User: The target is an archaeal DNA-binding protein with this sequence: MSLDPLDELLYRYRLATQHLSRSERLYSLGDWAGAVQFAQLAIENFAKALIALYEIPTWSHDPSSQLLRLMERFPEELRSMVSEIAEAAREVASEHGRSTYGEPSMRLTPAEIYTKQDAQRILNLARRIHRIIRMVFEQLNVHI

The starting minibinder is: MKLSKKGLEALAALNLHRIKRFLQYYFGIELVSEDPDEVLAAIEKYAKDNPKAYKRLMNAYRAYKKAKEEIKELDQ

Advisor: All structures and binding changes here are computed by modelling the interface, and none is measured.

User: What happens if the first step changes binder glycine 7 to asparagine?

Advisor: Predicted binding is sharply reduced. Gly7, in the binder's first helix, only grazes target Pro75 and Glu77, and with asparagine the complex cannot be modelled reliably. There may be too little room for a side chain. The starting design remains the current lead.

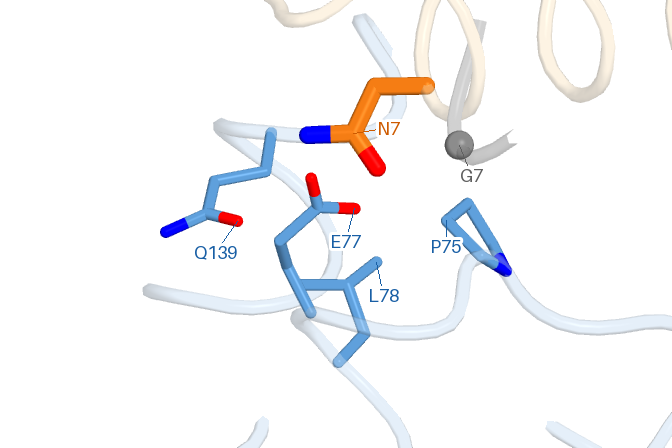
Glycine 7 to asparagine near target Pro75 and Glu77, with the old residue gray, the new one orange and the target's residues blue. These views use one predicted model apiece and draw its polar contacts as dashes; the text follows the consensus of the predictions, so the two can differ.

User: How about histidine 17 to alanine?

Advisor: That reduces predicted binding, so it is dropped. His17, further along the same helix, rests against target Tyr54. Alanine probably cannot replace this contact between rings, though the mutant's placement is too uncertain to tell.

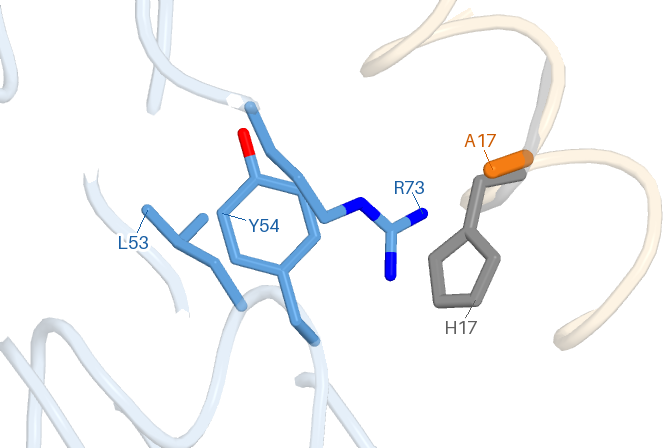
Histidine 17 to alanine beside target Leu53, Tyr54 and Arg73.

User: And methionine 1 to arginine with tyrosine 26 to glycine?

Advisor: Predicted binding is greatly reduced, and neither mutation is kept. Met1, in the binder's opening loop, lies against target Glu77, Leu78 and Gln139, while Tyr26 in the first helix touches and hydrogen-bonds to target Asp4. No dependable complex emerges, and either substitution could be responsible.

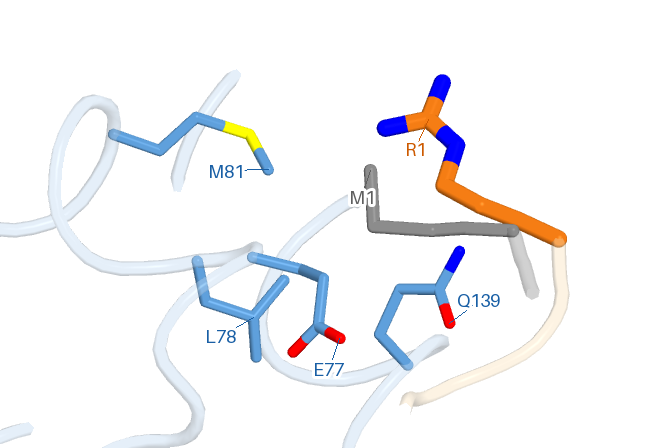
Methionine 1 to arginine near target Glu77, Leu78 and Gln139.

User: What about leucine 14 to glutamine plus arginine 56 to histidine?

Advisor: This pair is discarded with a large reduction in predicted binding. Leu14 in the first helix nestles against target Leu53, Tyr54 and Leu140. Arg56 in the third forms salt bridges with target Asp4 and Asp7. Glutamine is polar for such a greasy patch, and histidine is shorter than arginine and mostly neutral, but the new contacts are uncertain and the effects cannot be separated.

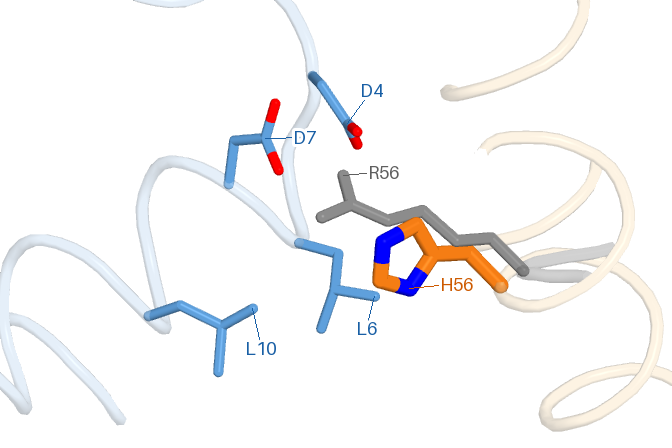
Arginine 56 to histidine near target Asp4, Leu6 and Asp7.

User: Suppose we change serine 4 to histidine and phenylalanine 22 to isoleucine.

Advisor: Predicted binding is reduced, so the current lead stands. Ser4 in the opening loop hydrogen-bonds to target Glu76 and Glu77, and Phe22 in the first helix covers target Asp4, Pro5 and Leu6. Either contact might suffer, but the mutant has no trustworthy placement to examine.

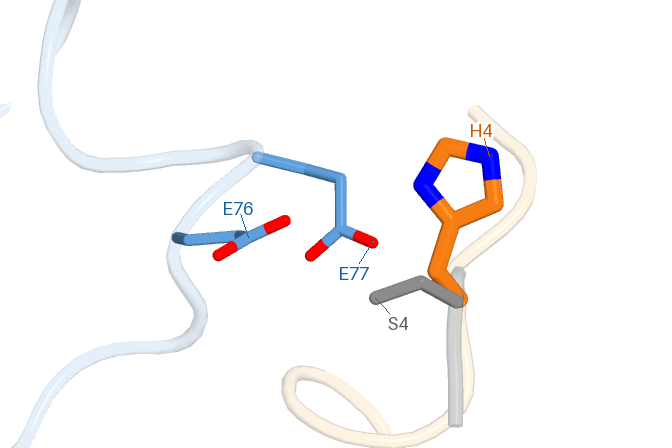
Serine 4 to histidine beside target Glu76 and Glu77.

User: What does leucine 3 to phenylalanine do?

Advisor: It greatly improves predicted binding and gives a new current lead. In the opening loop, Leu3 contacts only target Glu77, whereas Phe3 also reaches Pro75 and Leu78. The broad ring probably buries more of this partly hydrophobic surface.

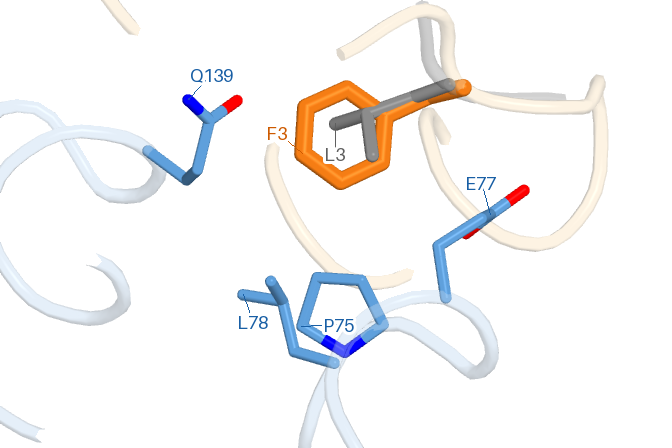
Leucine 3 to phenylalanine near target Pro75, Glu77 and Leu78.

User: From there, how does phenylalanine 22 to tyrosine fare?

Advisor: Predicted binding is reduced, and Phe22 stays. Tyrosine retains the contacts with target Pro5 and Leu6 but loses the one with Asp4. Its added hydroxyl may be awkward to accommodate.

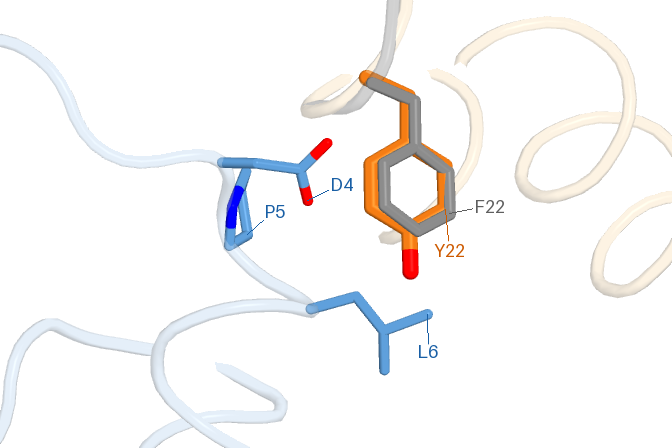
Phenylalanine 22 to tyrosine beside target Asp4, Pro5 and Leu6.

User: And phenylalanine 22 to methionine?

Advisor: Predicted binding is essentially unchanged, so the current lead holds. Met22 merely brushes target Pro5, giving up most of the ring's contacts, while binder Leu14 gains contact with target Leu53. An aromatic ring seems dispensable here.

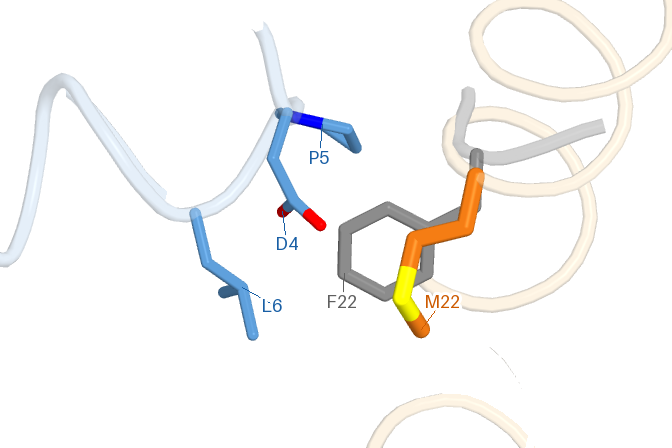
Phenylalanine 22 to methionine beside target Asp4, Pro5 and Leu6.

User: What if we pair leucine 11 to tyrosine with arginine 56 to glutamine?

Advisor: The pair strongly reduces predicted binding and is set aside. Tyr11 in the first helix touches target Leu140, as leucine does. Gln56 still meets target Leu6 but loses both salt bridges, and binder Phe22 loses contact with target Pro5. The missing charge is a plausible cause, though tyrosine's bulk may contribute.

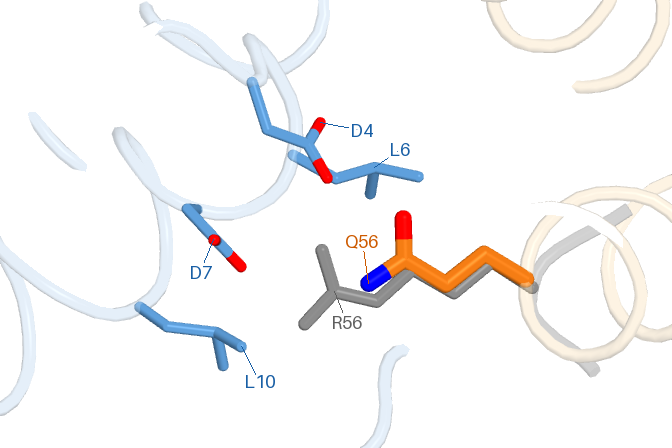
Arginine 56 to glutamine near target Asp4, Leu6 and Asp7.

User: How about alanine 10 to serine with alanine 60 to leucine?

Advisor: Predicted binding is improved, and both join the current lead. Ser10 in the first helix sits against target Pro75 just as alanine does, and position 60 in the third has no persistent target contact with either residue. Elsewhere, binder His17 gains a hydrogen bond to target Arg73, binder Arg18 meets target Leu53, and binder Tyr25 reaches target Pro5. The benefit may be indirect.

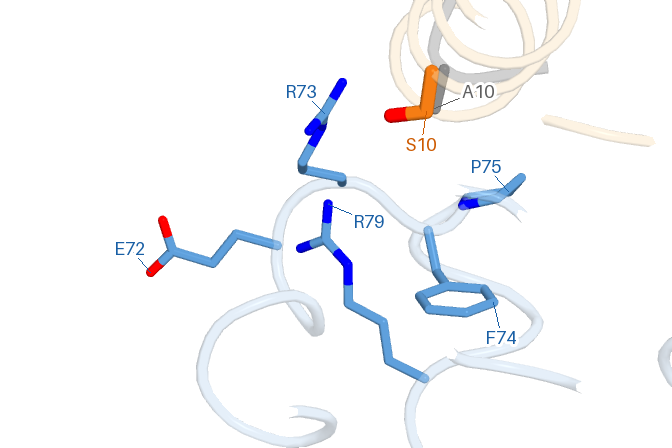
Alanine 10 to serine near target Arg73, Phe74 and Pro75.

User: What if the next step reverts serine 10 to alanine?

Advisor: That leaves predicted binding about unchanged, and Ser10 stays. Both small residues contact target Pro75. This suggests that Leu60 supplies the preceding gain, perhaps by influencing how the binder's helices sit together.

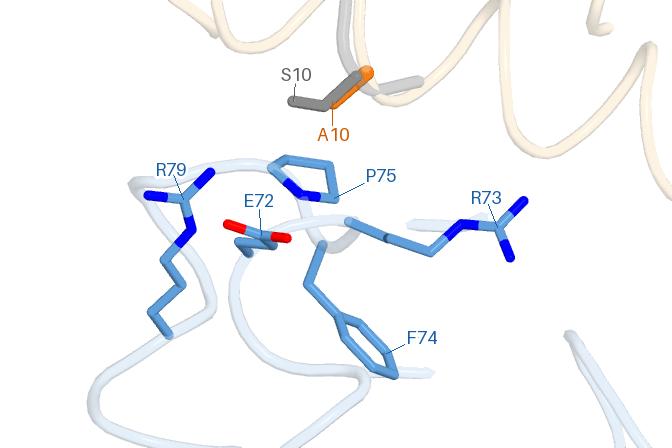
Serine 10 to alanine near target Arg73, Phe74 and Pro75.

User: What happens with phenylalanine 3 to isoleucine?

Advisor: Predicted binding is heavily reduced, so Phe3 is retained. Isoleucine loses target Pro75 and Leu78 and only skims Glu77. Binder Met1 also loses its backbone hydrogen bond to target Gln139. Hydrophobicity alone seems insufficient without the ring's size and shape.

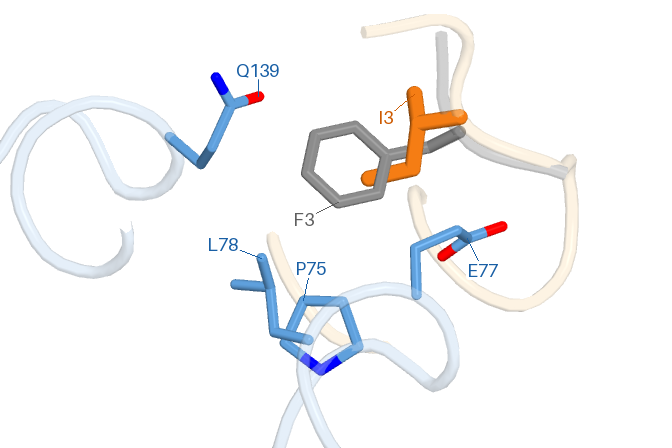
Phenylalanine 3 to isoleucine near target Pro75, Glu77 and Leu78.

User: How does phenylalanine 22 to methionine behave in the current lead?

Advisor: Here it improves predicted binding and is carried forward. In this background Phe22 only grazes target Asp4, while Met22 lightly touches Asp4, Pro5 and Leu6. Such faint contacts explain little, but a flexible chain may fit better now that Ser10 and Leu60 are present.

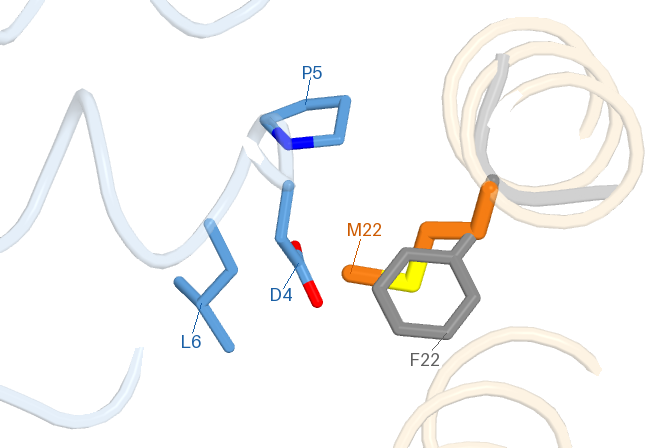
Phenylalanine 22 to methionine beside target Asp4, Pro5 and Leu6.

User: And arginine 18 to alanine?

Advisor: A large reduction in predicted binding keeps Arg18 in place. From the first helix it leans on target Leu53, whereas alanine just brushes target Pro5. Binder Leu60 gains contact with target Leu6, but binder Phe3 loses target Leu78 and the hydrogen bond from binder His17 to target Arg73 disappears. Arginine may help seat the whole helix.

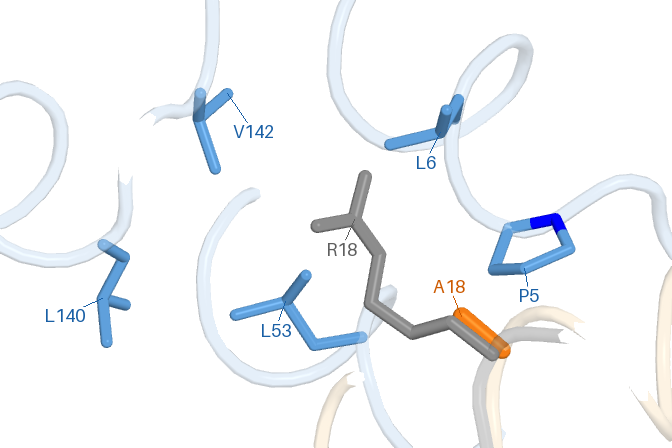
Arginine 18 to alanine near target Pro5, Leu6 and Leu53.

User: What about arginine 56 to leucine?

Advisor: Predicted binding is reduced, and arginine stays. Leucine forfeits the salt bridges with target Asp4 and Asp7 and hardly reaches Leu6. This mutation comes alone, so it offers more direct evidence that a long, positive side chain suits this acidic patch.

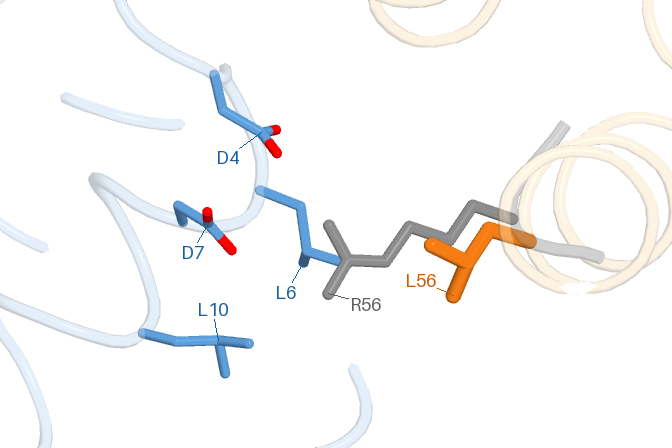
Arginine 56 to leucine near target Asp4, Leu6 and Asp7.

User: Suppose we combine phenylalanine 3 to arginine and arginine 18 to methionine.

Advisor: Together they greatly reduce predicted binding, and both are dropped. Arg3 keeps target Glu77 and hydrogen-bonds to Gln139, but loses Pro75 and Leu78. Met18 keeps target Leu53 and adds Pro5 and Leu6. Other contacts also form, yet binder His17 again loses its bond to target Arg73. The gains apparently fail to offset the losses, and neither mutation can be singled out.

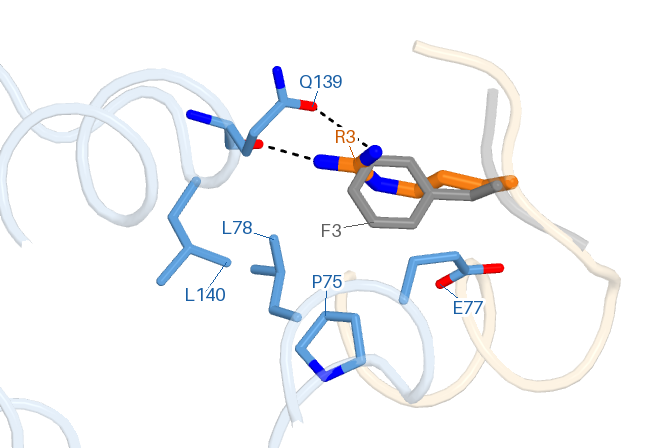
Phenylalanine 3 to arginine near target Pro75, Glu77, Leu78 and Gln139.

User: What does asparagine 15 to proline do?

Advisor: It reduces predicted binding and is not kept. Neither residue has a lasting target contact, but proline tends to distort helices, and contacts shift along the first one. Binder Leu14 trades target Leu140 for Leu53, and the hydrogen bond from binder His17 moves from the backbone of target Tyr54 to that of Leu53.

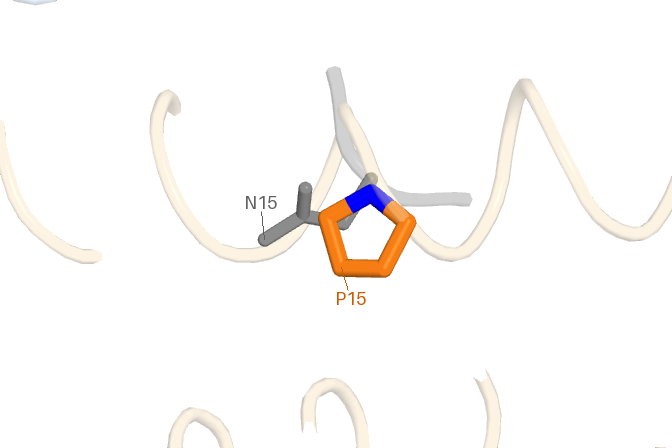
Asparagine 15 to proline, with no target residue close enough to show.

User: And leucine 11 to methionine with arginine 56 to asparagine?

Advisor: Predicted binding is reduced, leaving the current lead as it is. Met11 sits more firmly against target Pro75 and Leu140 than leucine does. Asn56 retains target Leu6 but loses both salt bridges, and binder His17 loses its bond to target Arg73. The result fits the other replacements of Arg56, though methionine's share is unknown.

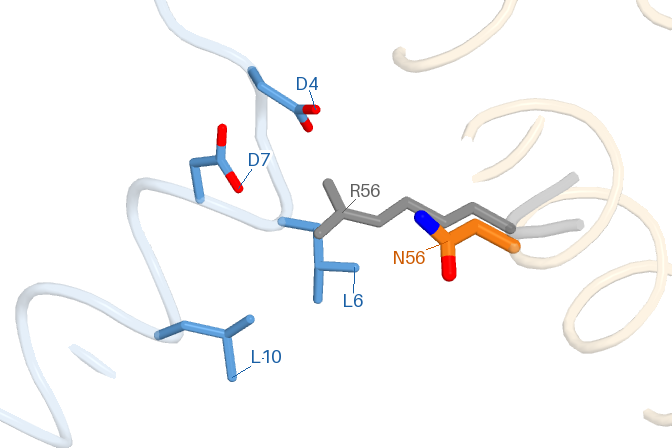
Arginine 56 to asparagine near target Asp4, Leu6 and Asp7.

User: Which design comes out best, and what does this target want?

Advisor: The best carries leucine 3 to phenylalanine, alanine 10 to serine, phenylalanine 22 to methionine and alanine 60 to leucine. Its interface is modelled confidently, and predicted binding is greatly improved over the start. Its sequence is: MKFSKKGLESLAALNLHRIKRMLQYYFGIELVSEDPDEVLAAIEKYAKDNPKAYKRLMNLYRAYKKAKEEIKELDQ

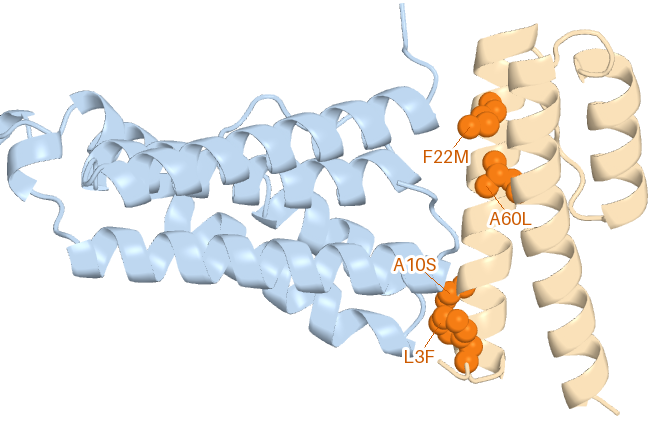
The final complex, with the target pale blue, the binder pale orange and side chains that differ from the start as orange spheres.

The predictions favor a broad aromatic ring at binder position 3, against target Pro75, Glu77 and Leu78, and a long, positive side chain at 56, pairing with target Asp4 and Asp7. Between these patches, they favor binder His17 against target Tyr54 and Arg73, and binder Arg18 against target Leu53. Position 10 accepts small alanine or serine, flexible methionine suits 22 in the final background, and leucine at 60 appears to help indirectly.

Other modelled contacts look worth preserving, though none is tested alone. Binder Met1 and Leu14 supply hydrophobic packing, while binder Ser4 and Tyr26 offer hydroxyls to the target's acidic residues. Binder Arg21 hydrogen-bonds to the target backbone, Tyr25 covers the target's N-terminal loop, and binder Lys52 pairs with target Asp7.

The predictions argue against isoleucine at binder position 3, asparagine in place of Gly7, proline at 15, tyrosine at 22, trimming 17 or 18 to alanine, and removing the charge at 56.